Researcher: The starting design is a 65-residue minibinder with this sequence: MHPIIKFVISLGEGFDPSTIPLFIELLKILRDSDYSELDEDDRAEIQEIVDQLEENGSFDLPADF

Its target is a nitroreductase domain-containing protein from Dothideomycetes: MMAYTTPFLDAVAKRRSVYTLTNTSPVSQTRITEIVHEALKYCPTPFNVRSNRCIILYGAEHTALWTHTEEIMPSCAPKDLFNLLVPRIGIFKRAYGTVLFFDDPTTVSNLPDMFKPVFKEFANVHEPASGMLQFVVWTALEAEGLGCNLQHYQPHILPWIRKKYNVPESWTLEAQLVFGEMTEGPGDEPERTYLEESLKVFGGNDATGSS

Folding the sequences together gives this model.
Amino acid sequence: MMAYTTPFLDAVAKRRSVYTLTNTSPVSQTRITEIVHEALKYCPTPFNVRSNRCIILYGAEHTALWTHTEEIMPSCAPKDLFNLLVPRIGIFKRAYGTVLFFDDPTTVSNLPDMFKPVFKEFANVHEPASGMLQFVVWTALEAEGLGCNLQHYQPHILPWIRKKYNVPESWTLEAQLVFGEMTEGPGDEPERTYLEESLKVFGGNDATGSS
Amino acid sequence: MHPIIKFVISLGEGFDPSTIPLFIELLKILRDSDYSELDEDDRAEIQEIVDQLEENGSFDLPADF
């Protein structure tokens, strides 16, 4: 436990996966949209290629996404699995909205020509950028009083999303953040620890540091 | 790894440790299903994942860790 914290680190520590959501929001759609715009504006991308793309679904559009997802489960999973998944998808469907996170890998065109071959050799550069954006949006929405959970129903839902929202073929779907007003908070506070090997420190000033 | 196993793994709600029991349940349901695309090697792979999660995931660490 930190002896002190900042507003940002406090928001990080408080963020949880929350599933007890309603189809209401204590935060206006205008404010939610502003948060996503601010995250897109300030979250970094490699070489500033601006590869992140978002679609926000509210109301009937949110409901349509998860209704479609329910309907395709028999074609995606065996019976005993989709019988468990369908009620869970119903939880998402009854929430307030969804943020869809995509990458556009064609943004390499924003690089000077001399860097384009090098950029292709670093094939995973867009994925870390999407992860940073997803975390910022999730944390910011929860800091404003929403609950959220992150879903990964791609690639099963991507064909339908492309057709319905005219999404370019080049975009890859990375995640779905479901959000809404919480009826209950998340469950018990999990044990918050880290593995000793996750952090090593070298070059510190104190002679009594432990190893 | 069979694509259905990858799908279930991607659905694993490991972002919050309190959802690990559900993730284990999803894997066990897949392991025990009559899904014709899974063979014995696939089911053994699922079982190994379940074993590791039950040993190290949502349960207490060994006393002599």
């Amino acid at each position: 436990m930190m002896a002190y914290t900042t507003p940002f680190l406090d928001a990080v520590a408080k963020r949880r996966s929350v599933y007890t959501l309603t189809n209401t929001s204590p935060v206006s759609q205008t404010r939610i949209t502003e948060i996503v715009h601010e995250a897109l504006k300030y979250c970094p991308t490699p070489f500033n290629v601006r590869s992140n793309r978002c679609i926000i679904l509210y109301g009937a559009e949110h409901t349509a996404l998860w209704t479609h997802t329910e309907e395709i489960m028999p074609s995606c999973a065996p019976k005993d699995l989709f019988n468990l998944l369908v009620p869970r998808i119903g939880i998402f469907k009854r929430a307030y909205g969804t943020v869809l996170f995509f990458d556009d890998p064609t943004t390499v065109s924003n690089l000077p020509d001399m860097f384009k071959p090098v950029f292709k050799e670093f094939a995973n550069v867009h994925e870390p950028a999407s992860g940073m954006l997803q975390f910022v949006v999730w944390t910011a929405l929860e800091a404003e009083g929403l609950g959220c959970n992150l879903q990964h129903y791609q690639p099963h839902i991507l064909p339908w999303i492309r057709k319905k929202y005219n999404v370019p073929e080049s975009w890859t779907l990375e995640a779905q953040l479901v959000f809404g007003e919480m009826t209950e908070g998340p469950g018990d506070e999990p044990e918050r620890t880290y593995l000793e090997e996750s952090l090593k420190v070298f070059g510190g000033n104190d002679a009594t540091g432990s190893s | 790894m069979h694509p259905i196993i990858k799908f279930v793994i991607s659905l694993g709600e490991g972002f919050d440790p309190s959802t690990i029991p559900l993730f284990i349940e999803l894997l066990k349901i897949l392991r025990d299903s009559d899904y014709s695309e899974l063979d014995e090697d696939d089911r053994a792979e699922i079982q190994e994942i379940v074993d590791q999660l039950e040993e190290n995931g949502s349960f207490d660490l060994p006393a002599d860790f």

How does the binder sit?

Modeller: Its first helix lays Phe7 and Leu11 against target Tyr153, and the following loop makes a salt bridge from Asp16 to target Arg16. Its second helix runs along target Pro78, Leu81, Leu84 and Arg88. All structures and outcomes here come from comparing computed models, not from measurement.

Researcher: What does p.Asp16Gln do in the loop?

Modeller: Predicted affinity falls, so the start remains the baseline. Neutral glutamine cannot keep the salt bridge to target Arg16, and no reliable pose emerges, suggesting that the charge matters.

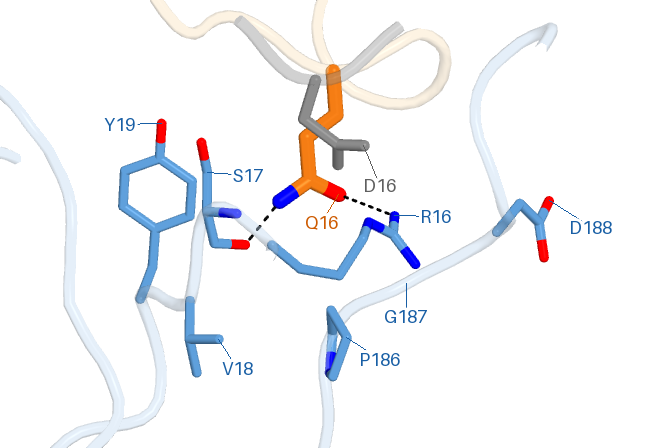
The p.Asp16Gln change, with the old side chain gray, the new one orange and target residues, including Arg16 and Tyr19, blue. These views use one predicted model apiece and draw its polar contacts as dashes; the description keeps to bonds found in a majority of the models.

Researcher: And p.Glu13Tyr, in the same loop?

Modeller: Computed binding holds about level. Glutamate grazes target Leu150 and Gln151, while tyrosine rests on His152 without evident benefit. Glu13 stays.

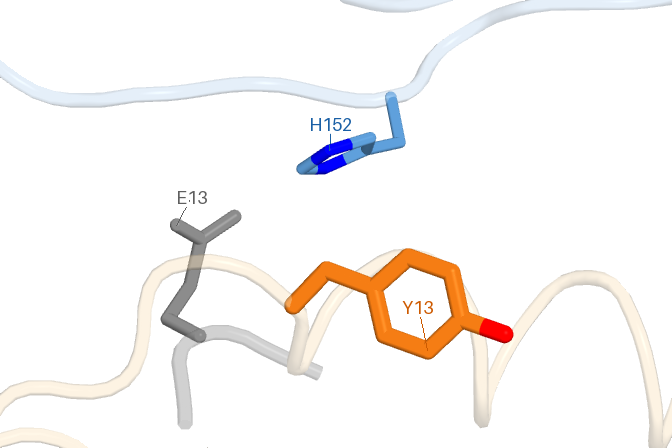
The p.Glu13Tyr change beside target His152, with the old binder overlaid on the new pose.

Researcher: What about p.Ile29Ala in the second helix?

Modeller: Predicted affinity rises, making this the baseline. Isoleucine touches target Asp80, Leu81 and Leu84; alanine keeps only Asp80. Binder Ile4 loses target Ala77, but Phe7 gains target Pro155, and the Gly14 backbone hydrogen-bonds to target Ser17. Less bulk may let the binder settle differently.

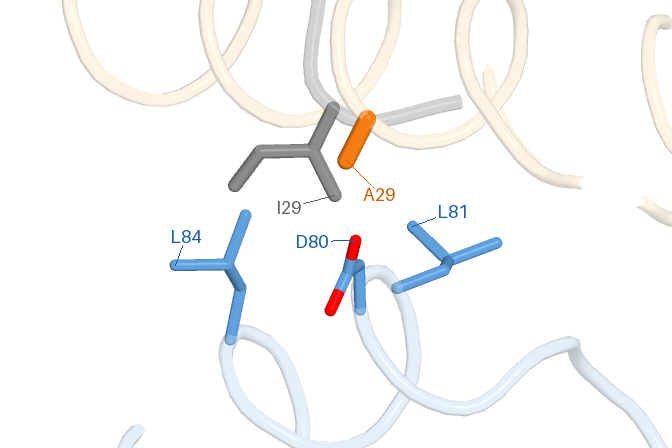
The p.Ile29Ala change beside target Asp80, Leu81 and Leu84.

Researcher: How does p.Phe7Tyr/p.Phe15Gln/p.Pro17Arg fare?

Modeller: Computed binding goes down sharply, with no dependable pose. In the baseline, Phe7 lies against target Tyr153, Pro155 and His156, Phe15 skims target Ser17, and Pro17 meets target Pro190. All three become more polar, but this step cannot apportion blame.

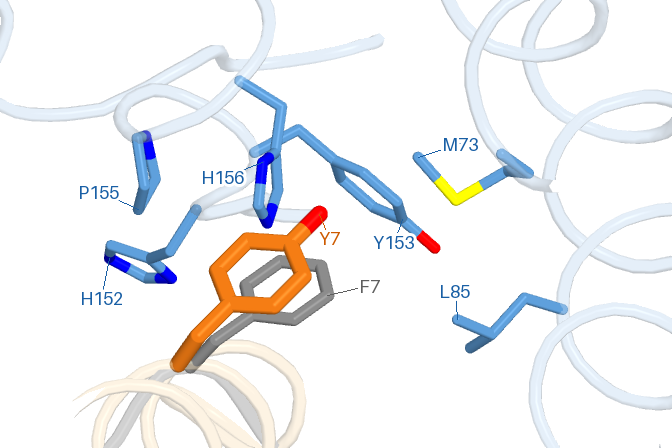
The p.Phe7Tyr change, overlaid on the earlier pose, near target Tyr153, Pro155 and His156.

Researcher: And p.Val8Glu in the first helix?

Modeller: It is predicted to diminish binding greatly, leaving the binder's placement uncertain. Valine sits against target Leu81, a nonpolar neighbour that probably suits a carboxylate poorly.

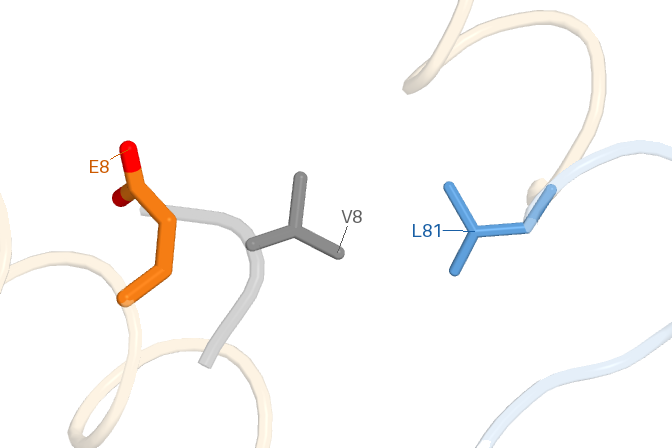
The p.Val8Glu change, overlaid on the earlier pose, beside target Leu81.

Researcher: What comes of p.Thr19Phe/p.Ala29Asn/p.Ser33Val?

Modeller: Predicted affinity falls steeply. The replaced residues touch target Tyr19, Asp80 and Pro78, respectively. Larger side chains might crowd that face, but there is no trustworthy pose, and no change is isolated.

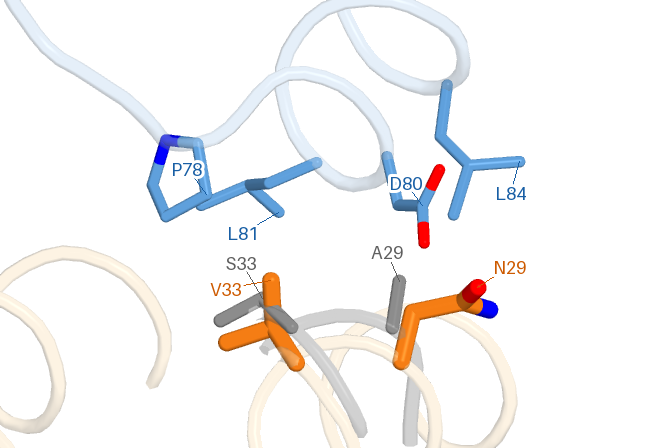
The p.Ala29Asn/p.Ser33Val changes near target Pro78, Asp80, Leu81 and Leu84.

Researcher: And p.Phe7Leu/p.Glu13Ser/p.Leu26Gln?

Modeller: Computed binding goes far down, and the pose is unresolved. The step removes the Phe7 ring, shortens Glu13, which now hydrogen-bonds to target His152, and puts an amide where Leu26 meets target Leu81, Leu84 and Leu85. Any of these could contribute.

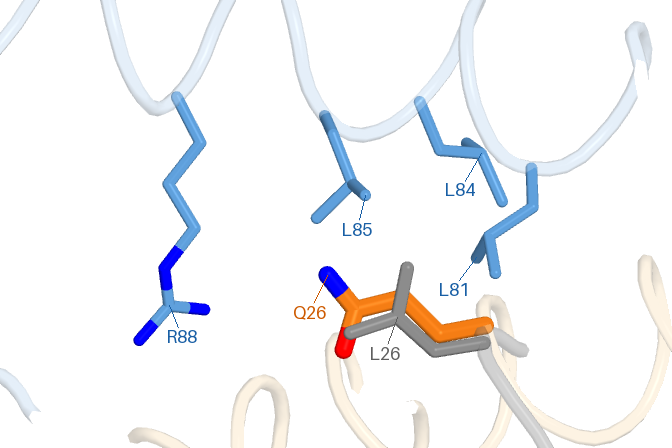
The p.Leu26Gln change among target Leu81, Leu84, Leu85 and Arg88.

Researcher: What about p.Thr19Gly, early in the second helix?

Modeller: Predicted affinity is essentially unchanged. Threonine leans on target Tyr19 and glycine finds no lasting partner, so that contact seems dispensable. The baseline keeps Thr19.

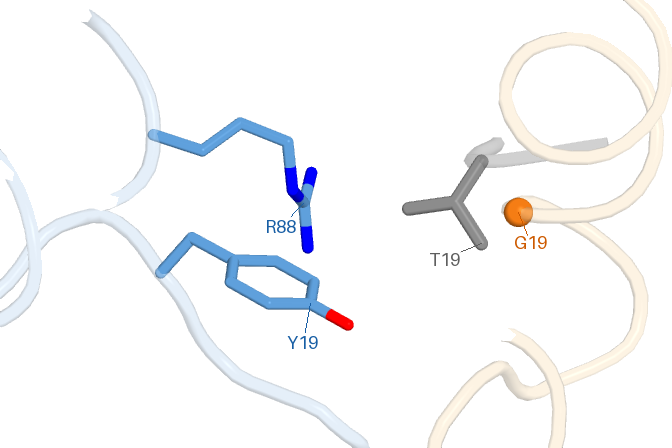
The p.Thr19Gly change near target Tyr19 and Arg88.

Researcher: What does p.Phe7Ile do alone?

Modeller: It is predicted to diminish binding severely, and no convincing pose remains. Isoleucine is still hydrophobic, so target Tyr153, Pro155 and His156 appear to favor phenylalanine's flat ring and longer reach.

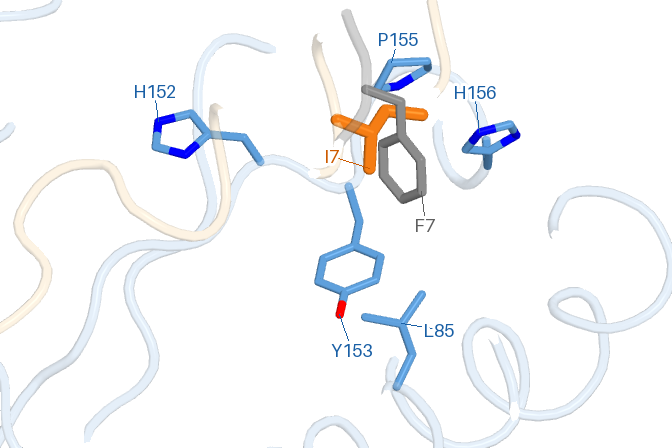
The p.Phe7Ile change near target Tyr153, Pro155 and His156.

Researcher: And p.Leu22Phe in the second helix?

Modeller: Computed binding goes up, and Phe22 joins the baseline. Leucine touches target Arg88, whereas the broader ring also covers Leu84, plausibly burying more nonpolar surface. In the binder's loop, Phe15 gains target Leu150 and His152, and Asp16 gains target Ser17, while Glu13 lets go of target His152.

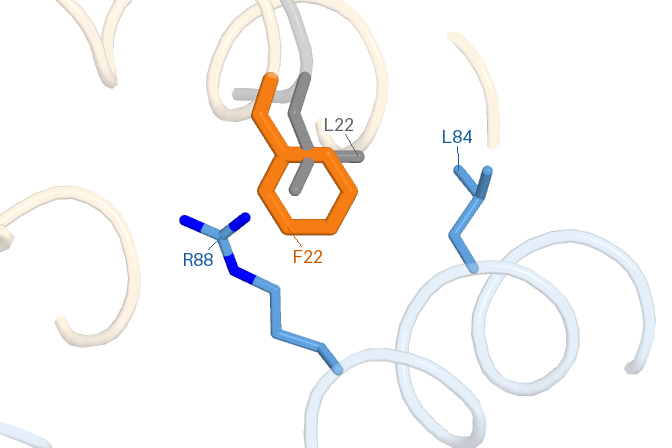
The p.Leu22Phe change beside target Leu84 and Arg88.

Researcher: How about p.Leu11Tyr in the first helix?

Modeller: Predicted affinity falls. Both side chains contact target Leu85 and Tyr153, but binder Phe7 loses its own contact with Tyr153. The bulkier tyrosine may displace its neighbour.

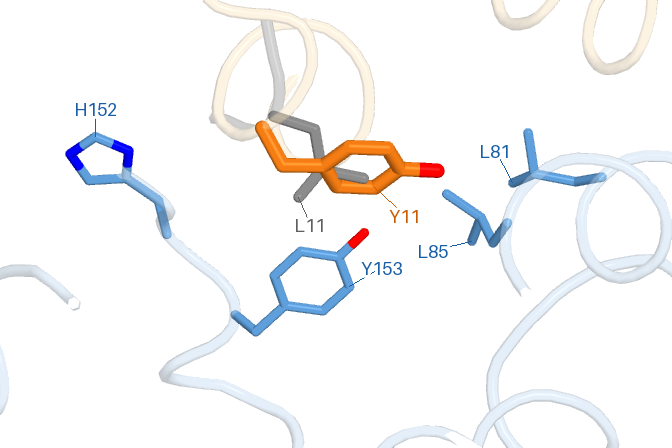
The p.Leu11Tyr change near target Leu85 and Tyr153.

Researcher: And p.Ser10Arg, next to it?

Modeller: This change is predicted to boost binding and is carried forward. Serine makes backbone-mediated hydrogen bonds with target His152. Arginine both hydrogen-bonds to that histidine and lies against it, so its long side chain probably adds useful packing.

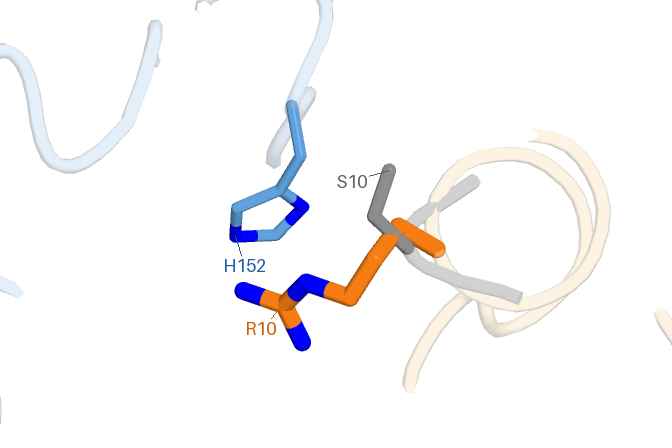
The p.Ser10Arg change beside target His152.

Researcher: What happens with p.Asp16Phe/p.Leu30Phe/p.Tyr35Trp?

Modeller: Computed binding goes down heavily, without a credible pose. The charge that pairs with target Arg16 disappears, and two binder residues resting on target Pro78, Leu30 and Tyr35, grow larger. Lost charge, crowding or both could be responsible.

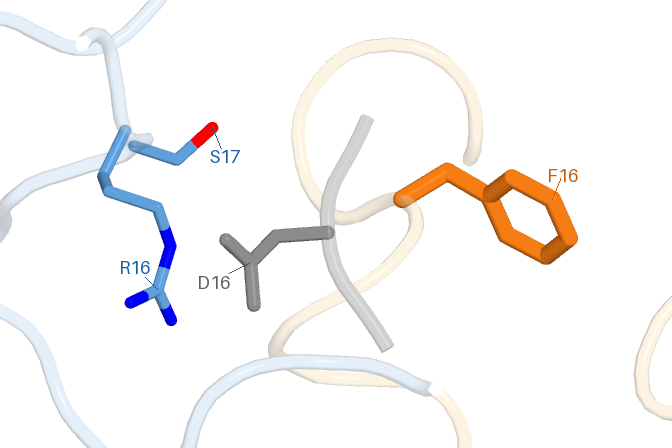
The p.Asp16Phe change near target Arg16 and Ser17.

Researcher: And p.Leu30Asp, late in the second helix?

Modeller: Predicted affinity falls a long way, and the binder cannot be placed reliably. Leucine covers target Pro78, whose nonpolar ring is presumably a poor partner for a short, charged side chain.

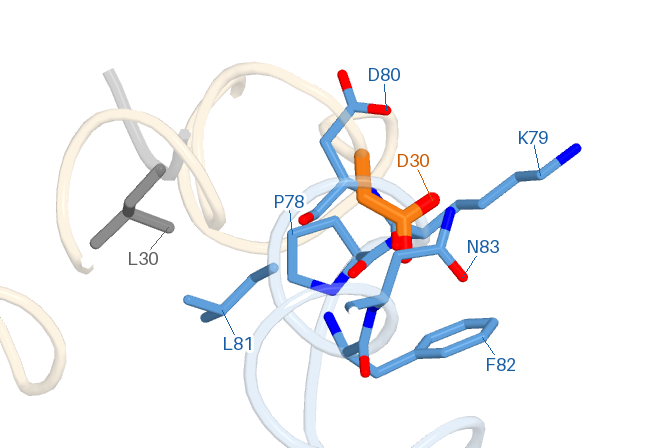
The p.Leu30Asp change, overlaid on the earlier pose, near target Pro78, Asp80 and Leu81.

Researcher: How does p.Ile4Leu/p.Gly14Ala/p.Phe15Gln fare?

Modeller: Predicted affinity rises, and all three enter the baseline. Ile4 only brushes the target around Pro78, whereas Leu4 rests on target Phe82. Ala14 keeps glycine's backbone bond to target Ser17 and takes over Phe15's packing against target Trp138 and Leu150. Gln15 instead hydrogen-bonds to target Tyr19, Arg88, Gln151 and the Leu150 backbone.

Elsewhere, Phe7 gains target Phe82 and Leu85, Arg10 adds a backbone bond to target His152, and Asp16 leaves target Ser17. No single change earns the credit. Gln15 also appears in an unfavorable combination earlier, so its value may depend on its neighbours.

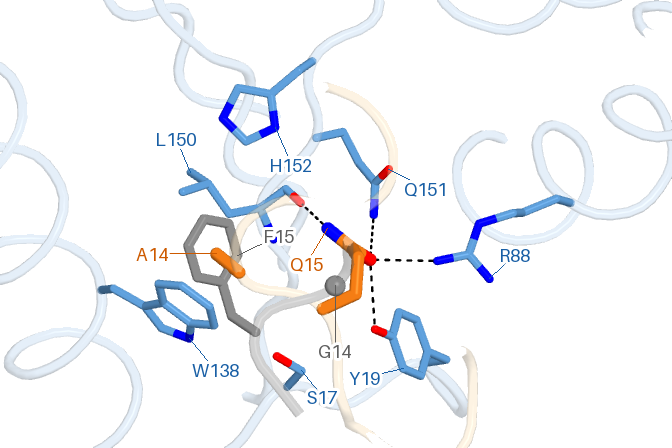
The p.Gly14Ala/p.Phe15Gln changes among target Ser17, Tyr19, Arg88, Trp138, Leu150 and Gln151.

Researcher: And p.Val8Trp?

Modeller: Computed binding goes down sharply, so Val8 stays. Valine touches target Leu81, but tryptophan holds no stable contact. Binder Leu4 and Phe7 both lose target Phe82, and Phe7 also loses target Leu85, suggesting that the large ring shifts the first helix.

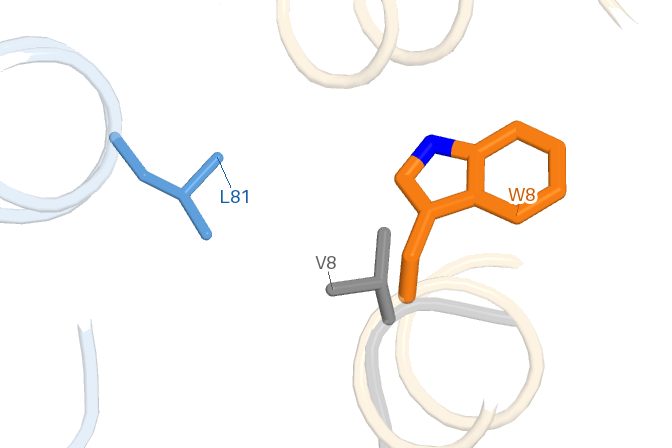
The p.Val8Trp change beside target Leu81.

Researcher: Which design ranks highest overall?

Modeller: The one carrying p.Ile4Leu/p.Ser10Arg/p.Gly14Ala/p.Phe15Gln/p.Leu22Phe/p.Ile29Ala. Its predicted affinity is far above the start's, and its interface is modelled with confidence. Its sequence is: MHPLIKFVIRLGEAQDPSTIPFFIELLKALRDSDYSELDEDDRAEIQEIVDQLEENGSFDLPADF

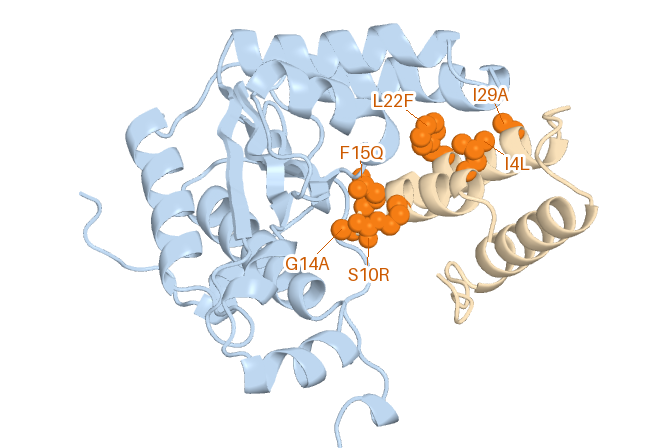
The whole final complex, with the target pale blue, the binder pale orange and side chains that differ from the start as orange spheres.

Researcher: So what does this target want from a binder?

Modeller: The predictions favor a closely fitted hydrophobic face. On the binder's first helix, that means Phe7 against target Tyr153, Pro155 and His156, supported by the smaller Val8 and Leu11. On the second, it means Phe22 and Leu26 over the target's leucines, a small Ala29, and Leu30 on target Pro78.

They also favor matched polar partners: binder Arg10 at target His152 and acidic Asp16 at target Arg16. Binder Leu4, Ala14 and Gln15 are favored as a set, combining packing with hydrogen bonds, while positions 13 and 19 each tolerate the one change tried alone.

The predictions argue against negative charge at binder positions 8 and 30, large rings at 8 and 11, and giving up either the ring at 7 or the charge at 16.